Client: The only phenylalanine in this target, a RelE/StbE family addiction module toxin from Sphingomonas, lies in a mostly helical site that a 94-residue minibinder is designed to cover.

The target sequence: MTLPLVWTDDATRNLLEIADYIAPRNFAAAQRLIAAIRHAAETLPDHPYLYRPGRVAGTREAVIHPNYILVYQVTTTIEILAILHARQRYP

The starting binder: NREYFKGLNKRETRAEMIELLGAMIDLFGQIVEEVERVGSKVTEEEKRLLRKLEEVVKDFLDLLIVKGGYEHARLVANIYRNWLRSYEEEASKQ

This is the structural model for those sequences.
């Protein structure tokens, strides 16, 4: 059984902001990072608990790249809550 | 029309946005690979990919504007313009 995958408005904005920042500076890095983020998110319906429990109770964190973390929650859906730079304050 | 999409299809709209962003980024990557493969000349494949990228960007902007996502539309437009600037700079180094 797989759960529906949902991107929040915040996570969608995070992804667009990351693409906007990186692509003009290093397009190949942007392409690889965005593809990795999408792949990790798309894997979650089949493997909801693959990644570690997150710092915020009820969340989980996938380290996509040493500098980027995908924050998500598993309820009746897989909800992508944020994409963070690893040195960013969080919560 | 705008209100209809906002109220009934918000989840589907976000899924479409992620797919269109992915298509944009994939096309960016294919264009870079073509430039790296060939070097200093603009190929017919490169031209084809640039036209397809423009179509994807238009579709993405249309979707966002129709659904009232004007700030997301601004971000997409900025990504495309900034990417084109970077592409032109890399092409000029050839």
């Amino acid at each position: 059984m797989t759960l529906p995958l949902v991107w929040t408005d915040d996570a969608t904005r995070n992804l667009l902001e990351i693409a906007d920042y990186i692509a003009p500076r290093n397009f190949a890095a942007a392409q690889r990072l965005i593809a990795a983020i999408r792949h990790a998110a798309e894997t979650l319906p089949d493997h909801p608990y693959l990644y570690r429990p997150g710092r915020v109770a009820g969340t989980r964190e996938a380290v996509i790249h040493p500098n980027y973390i995908l924050v998500y929650q598993v309820t009746t859906t897989i909800e992508i809550l944020a994409i963070l730079h690893a040195r960013q304050r969080y919560p | 029309n705008r209100e209809y999409f906002k109220g009934l299809n918000k989840r589907e709209t976000r899924a479409e946005m992620i797919e269109l962003l992915g298509a944009m980024i994939d096309l960016f990557g294919q264009i870079v690979e073509e430039v790296e493969r060939v070097g200093s000349k603009v190929t017919e494949e490169e031209k084809r990919l640039l036209r397809k990228l423009e179509e994807v960007v238009k579709d993405f902007l249309d979707l966002l504007i129709v659904k009232g996502g004007y700030e997301h539309a601004r971000l997409v437009a900025n990504i495309y313009r900034n990417w084109l600037r970077s592409y032109e700079e890399e092409a000029s180094k050839q």

How do they meet?

Consultant: Mainly through binder helices 2 and 4. All structures and binding effects here are computed predictions, not experimental results. Each design is compared with the parent sequence, meaning the best binder so far.

Client: Binder Asn82, in helix 4, rests against target Pro24. How does the N82L variant bind compared with the parent sequence?

Consultant: It is predicted to bind more weakly. No reliable pose emerges, so there are no contacts to explain the loss.

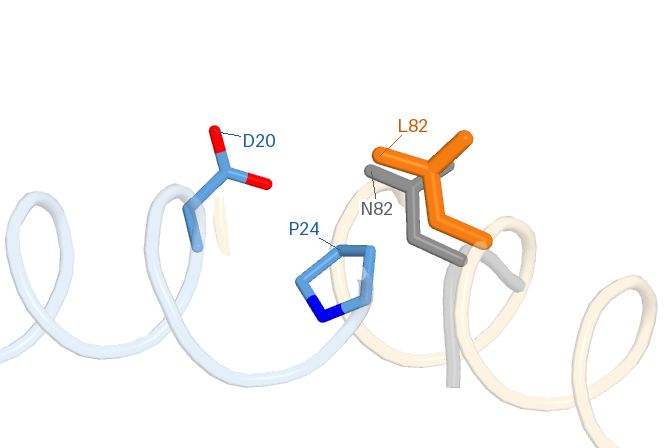
N82L beside target Asp20 and Pro24, with the old side chain gray, the new one orange and target residues blue. In every panel, a dashed line is a polar contact in that particular model; some don't hold up in repeat predictions, and the text doesn't count them.

Client: Binder Leu21, in helix 2, lies against target Leu15 and Leu16. How would you describe the impact of L21M?

Consultant: Negative, according to the prediction. Methionine's placement is uncertain, but its flexible chain may fit this pair of leucines less snugly.

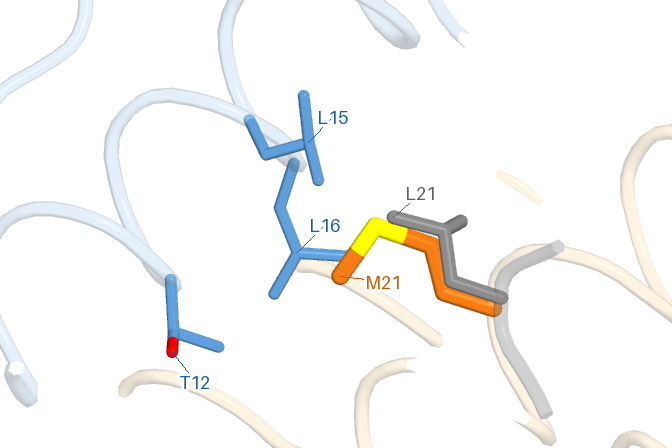
L21M with target Thr12, Leu15 and Leu16.

Client: In the same helix, Ile25 touches target Gln31 and Ile34. Does I25L help, hurt or stay neutral?

Consultant: It hurts predicted binding. The bound arrangement is unclear. Since size and hydrophobicity hardly change, side-chain shape probably matters here.

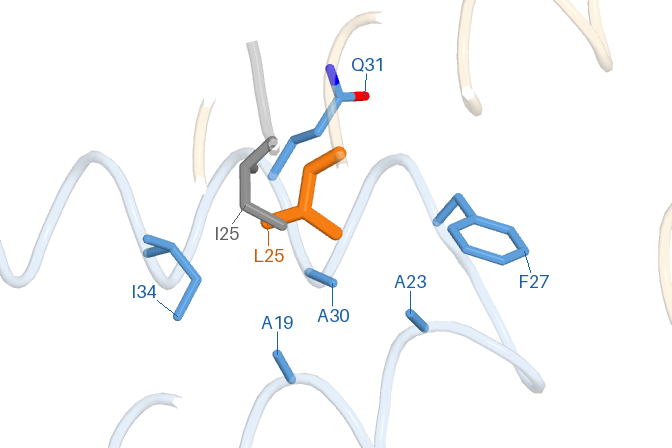
I25L among target Ala19, Phe27, Gln31 and Ile34.

Client: Binder Leu75, in helix 4, contacts target Leu16. Would L75E make the binder better?

Consultant: Probably not; it is predicted to be far worse. There is no dependable pose, but pressing a carboxylate against a leucine would plausibly cost it water with little in return.

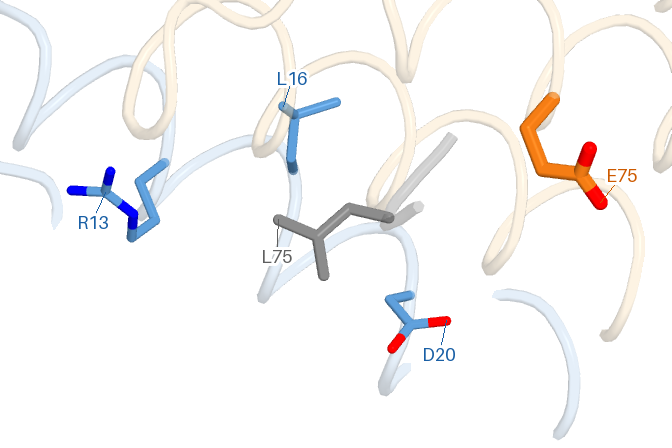
L75E laid onto the parent sequence's pose, with target Arg13, Leu16 and Asp20.

Client: L75R puts the opposite charge at that contact with target Leu16. Does it improve complementarity?

Consultant: No, modelled binding worsens sharply, again without a trustworthy pose. With both charges failing, the likely problem is replacing a hydrophobic contact with a charged group of either sign.

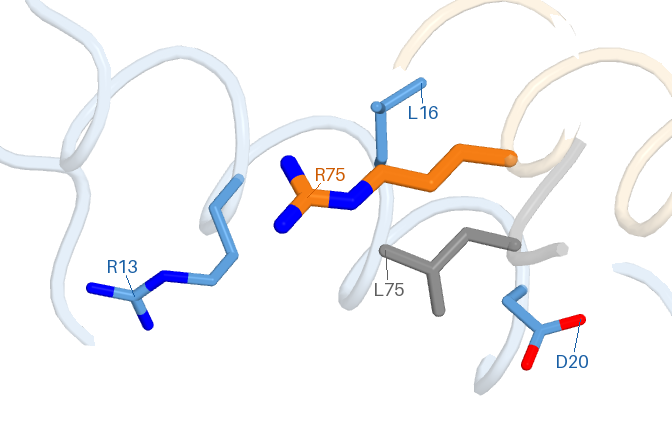
L75R with target Arg13, Leu16 and Asp20.

Client: One turn along, binder Ile79 meets target Leu16, Ala19 and Asp20. Does I79Y weaken or strengthen the association?

Consultant: It is expected to weaken it greatly. The variant cannot be placed with confidence; tyrosine may be too bulky where the helices meet.

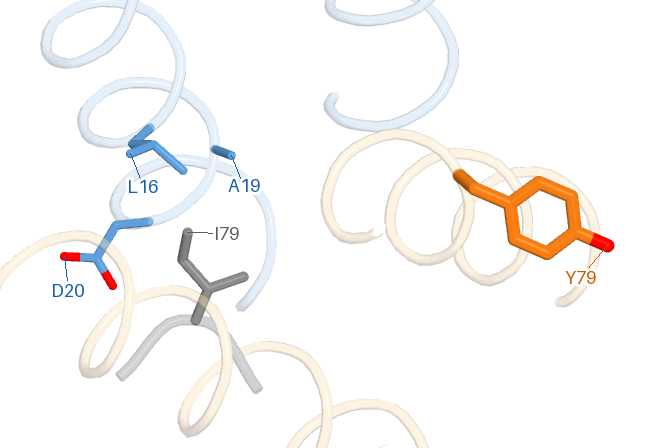
I79Y overlaid on the parent sequence's pose, with target Leu16, Ala19 and Asp20.

Client: Back at binder Leu21, against target Leu15 and Leu16, how does L21R compare with the parent sequence?

Consultant: It binds far more weakly in the prediction. No clear pose results, and I suspect this hydrophobic patch cannot accommodate a buried charge.

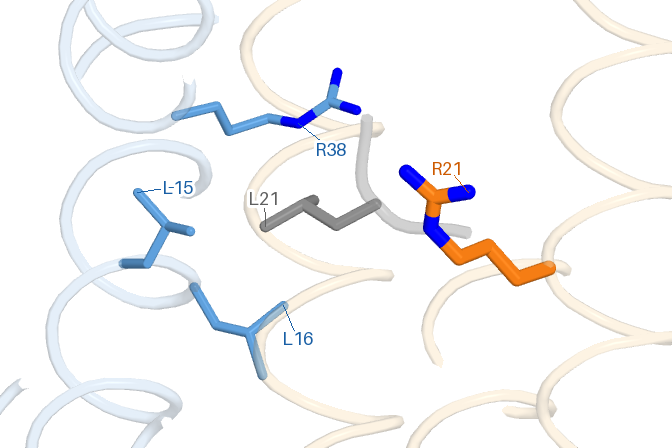
L21R laid onto the parent sequence's pose, with target Leu15, Leu16 and Arg38.

Client: Binder Asn78, in helix 4, only grazes target Asp20. What is the impact of N78Y?

Consultant: Strongly negative for predicted binding. The geometry is unresolved, and so slight an original contact hardly explains the drop. A small polar group may suit the neighboring aspartate better than a large ring.

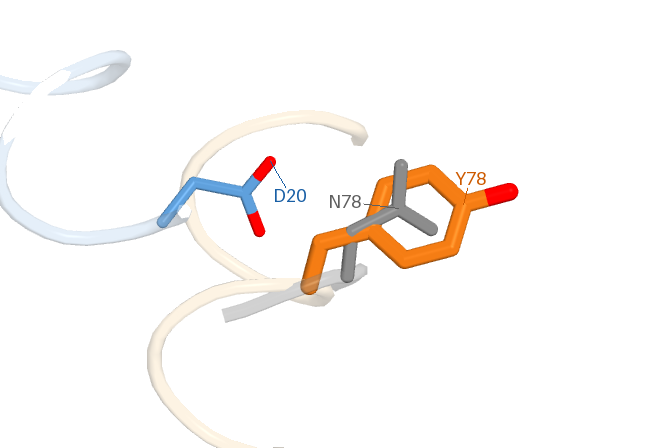
N78Y overlaid on the parent sequence's pose, beside target Asp20.

Client: Binder Tyr80, also in helix 4, has no consistent contact with the target. Rate Y80F: helps, hurts or neutral?

Consultant: It hurts predicted binding badly. No firm pose emerges, and contacts offer no explanation. The lost hydroxyl might support the binder's own fold, but that is conjecture.

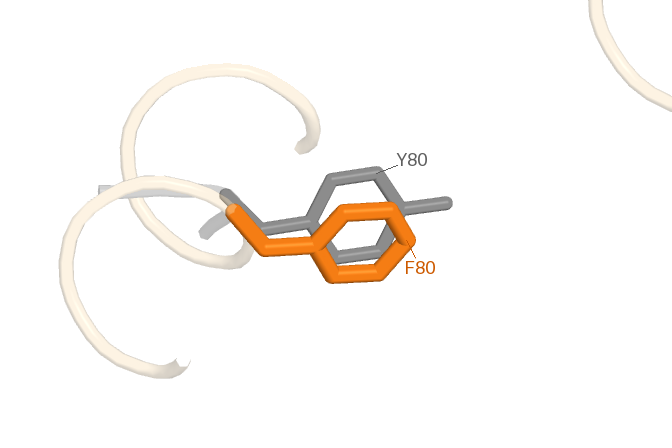
Y80F, with no target residue near enough to draw.

Client: Gly69, in a binder loop, likewise lacks a steady target contact. Would G69Y make the binder better?

Consultant: Probably, yes: predicted binding is far better, and this becomes the parent sequence. Tyr69 lies against target Asp9 and hydrogen-bonds to it. Binder Arg14 and His72 gain contact with target Thr12, and binder Ile18 with target Arg38. Meanwhile binder Arg14, Ile25 and Val32 stop packing against target Asp9, Ile34 and Phe27, respectively. Tyrosine probably anchors this end of the interface, and replacing glycine may also stiffen the loop.

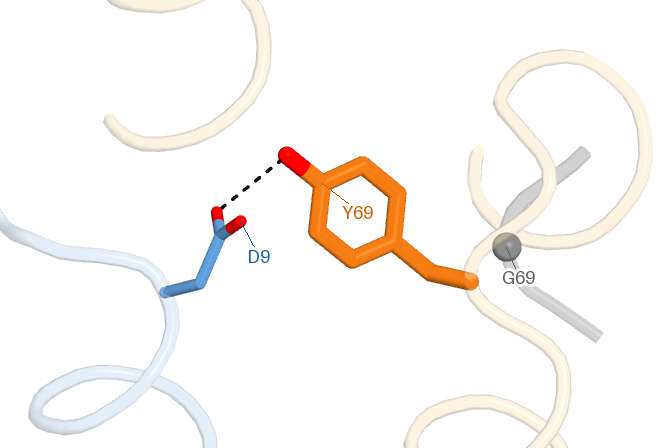
G69Y beside target Asp9.

Client: Binder Ile25 now touches only target Gln31. Does I25F improve complementarity?

Consultant: Yes, computed binding improves, so the parent sequence now carries G69Y+I25F. Phe25 reaches target Ala19, Phe27, Ala30, Gln31 and Ile34, with a backbone hydrogen bond to Gln31. Binder Val32 regains target Phe27, and binder Trp83 picks up target Ala23. The ring seems to fill a broad, mostly nonpolar hollow that neither isoleucine nor leucine spans.

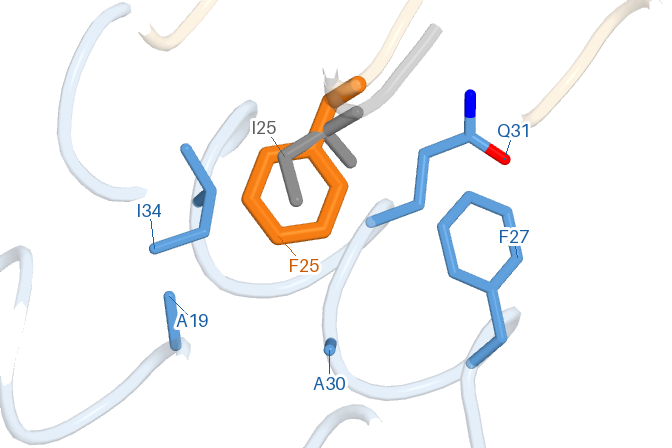
I25F among target Ala19, Phe27, Ala30, Gln31 and Ile34.

Client: Binder Glu71, in helix 4, just brushes target Arg13. Does E71R weaken or strengthen the association?

Consultant: Neither appreciably, in the prediction, so the parent sequence stays. Arg71 forms a salt bridge with target Glu17 but also lies against the like-charged target Arg13. Binder Phe25 loses its backbone hydrogen bond, and binder Val32 and Phe60 lose target Phe27 and Leu16, respectively. Gains and costs may cancel.

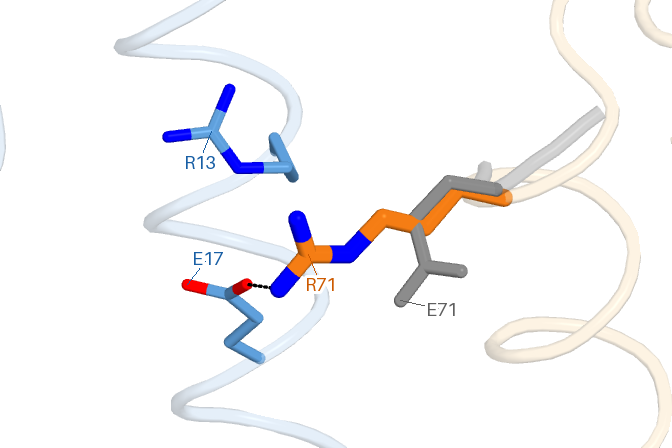
E71R with target Arg13 and Glu17.

Client: Binder Arg14, in helix 2, touches target Trp7, Thr8 and Thr12, hydrogen-bonds to the Trp7 backbone and forms a salt bridge with target Asp9. How does the R14Q variant bind?

Consultant: It is modelled to bind much as the parent sequence does, and is not kept. Gln14 still touches target Trp7 and hydrogen-bonds to Asp9 and Thr12, while binder Lys10 takes over the salt bridge. Those replacements probably compensate.

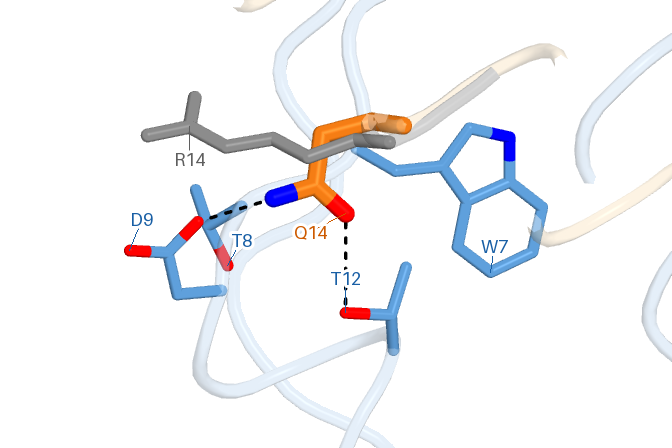
R14Q with target Trp7, Thr8, Asp9 and Thr12.

Client: Binder Asn82 still rests on target Pro24. How would you describe the impact of N82I?

Consultant: Most likely negligible, by the prediction, so asparagine stays. Isoleucine keeps the same contact. Together with leucine's loss on an earlier parent sequence, this suggests that hydrophobicity alone buys nothing here.

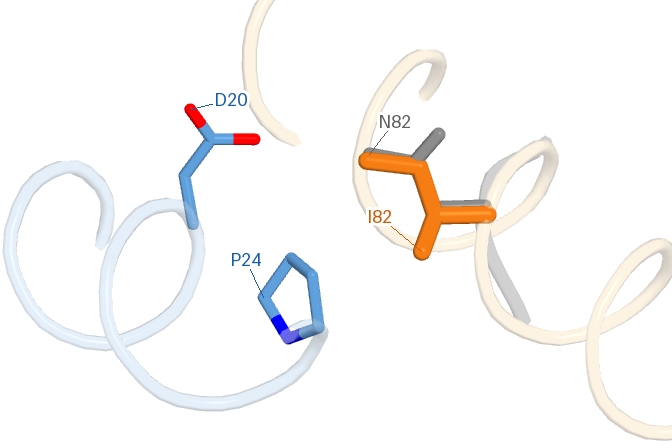
N82I beside target Asp20 and Pro24.

Client: Binder Gly29, in helix 2, makes glancing contact with target Phe27 and Gln31. Does G29N help, hurt or stay neutral?

Consultant: It is predicted to be about neutral and is not carried forward. Asn29 finds no stable partner. Binder Asp26 gains a hydrogen bond to target Gln31, and binder Leu21 and Phe25 reach target Ile34 and Ala23, respectively. However, Phe25 loses its backbone hydrogen bond, and both it and binder Val32 leave target Phe27. It looks like an even trade.

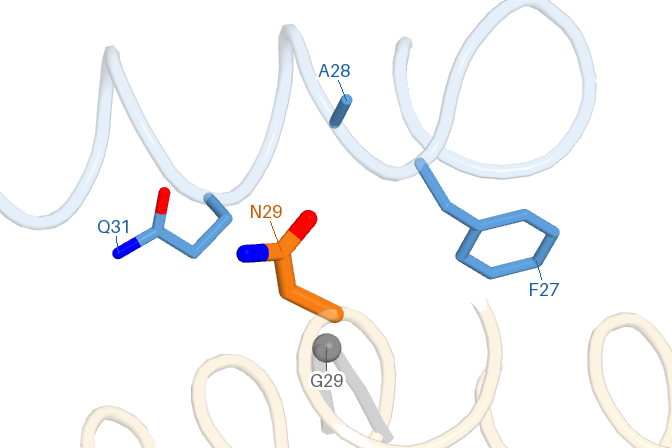
G29N near target Phe27, Ala28 and Gln31.

Client: Would L21Y, at the binder's contact with target Leu15 and Leu16, make a better design?

Consultant: Probably not; predicted binding is worse. Tyr21 keeps both contacts, adds target Ile34 and hydrogen-bonds to the backbone of target Leu15, while binder Ile79 gains target Leu16. But binder Arg14 stops packing against target Trp7, and binder Glu19 loses its salt bridge to target Arg38, along with an unfavorable approach to target Glu42. The larger ring may nudge helix 2 out of position.

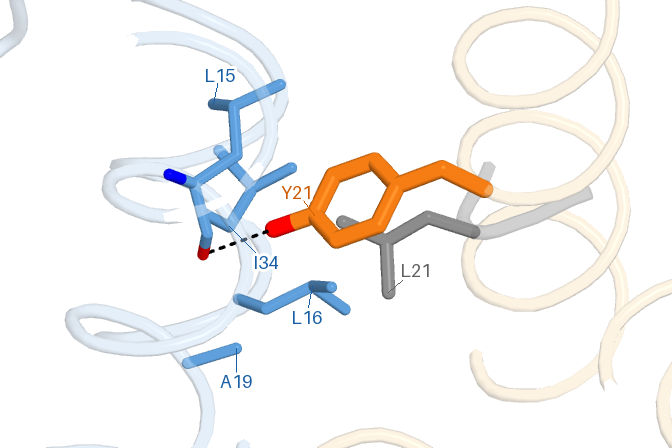
L21Y among target Leu15, Leu16, Ala19 and Ile34.

Client: Binder Leu75 now touches target Leu16, Glu17 and Asp20. Does L75I improve complementarity?

Consultant: No, computed binding is essentially unchanged. Ile75 keeps target Leu16 and Asp20 but not Glu17, and contacts at binder Leu21, Phe25 and Val32 shift as they do with G29N. Unlike the charged swaps, this one preserves a hydrophobic surface, which probably explains the tolerance.

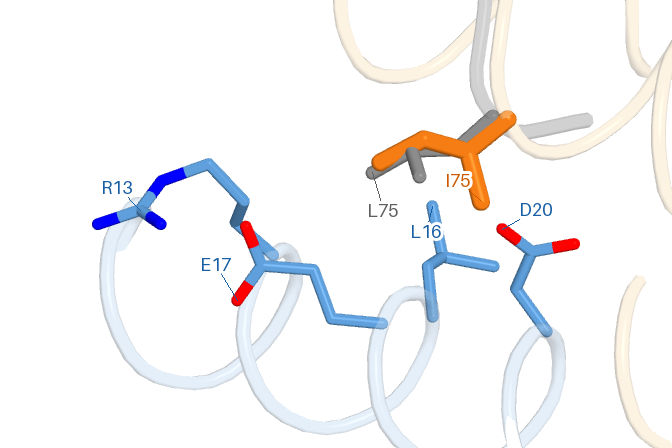
L75I with target Arg13, Leu16, Glu17 and Asp20.

Client: Which design ranks best overall?

Consultant: G69Y+I25F, predicted to bind far better than the start.

Its sequence: NREYFKGLNKRETRAEMIELLGAMFDLFGQIVEEVERVGSKVTEEEKRLLRKLEEVVKDFLDLLIVKGYYEHARLVANIYRNWLRSYEEEASKQ

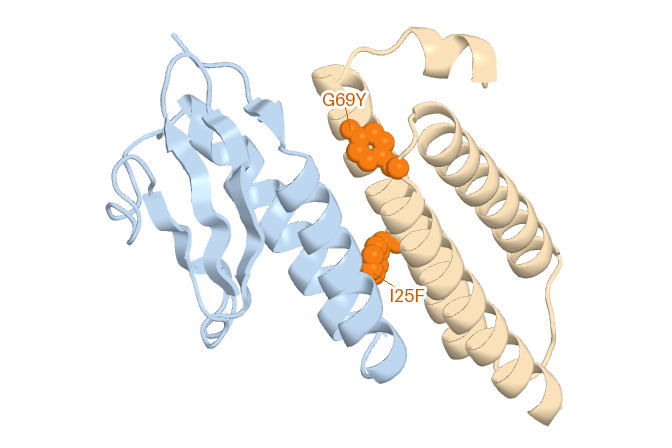
The whole final complex, with the target pale blue, the binder pale orange and the G69Y+I25F side chains as orange spheres.

Client: What does this target want from a binder?

Consultant: The predictions favor two aromatic anchors: tyrosine at binder position 69, hydrogen-bonding to target Asp9, and phenylalanine at 25, in the hollow beside target Phe27. Between them, they favor aliphatic side chains over target Leu15, Leu16 and Ala19: leucine at binder position 21, leucine or isoleucine at 75, and isoleucine at 79. In the best model, binder His72 adds hydrogen bonds to target Thr12 and the Arg13 backbone, and binder Asn78 to target Asp20.

The swaps at binder positions 14, 29 and 71 look tolerated but bring no gain, as does isoleucine at 82. The predictions disfavor methionine or tyrosine at 21 and leucine at 25 or 82. They argue most strongly, at least in the starting binder, against arginine at 21, either charge at 75, tyrosine at 78 or 79, and removing the hydroxyl of Tyr80.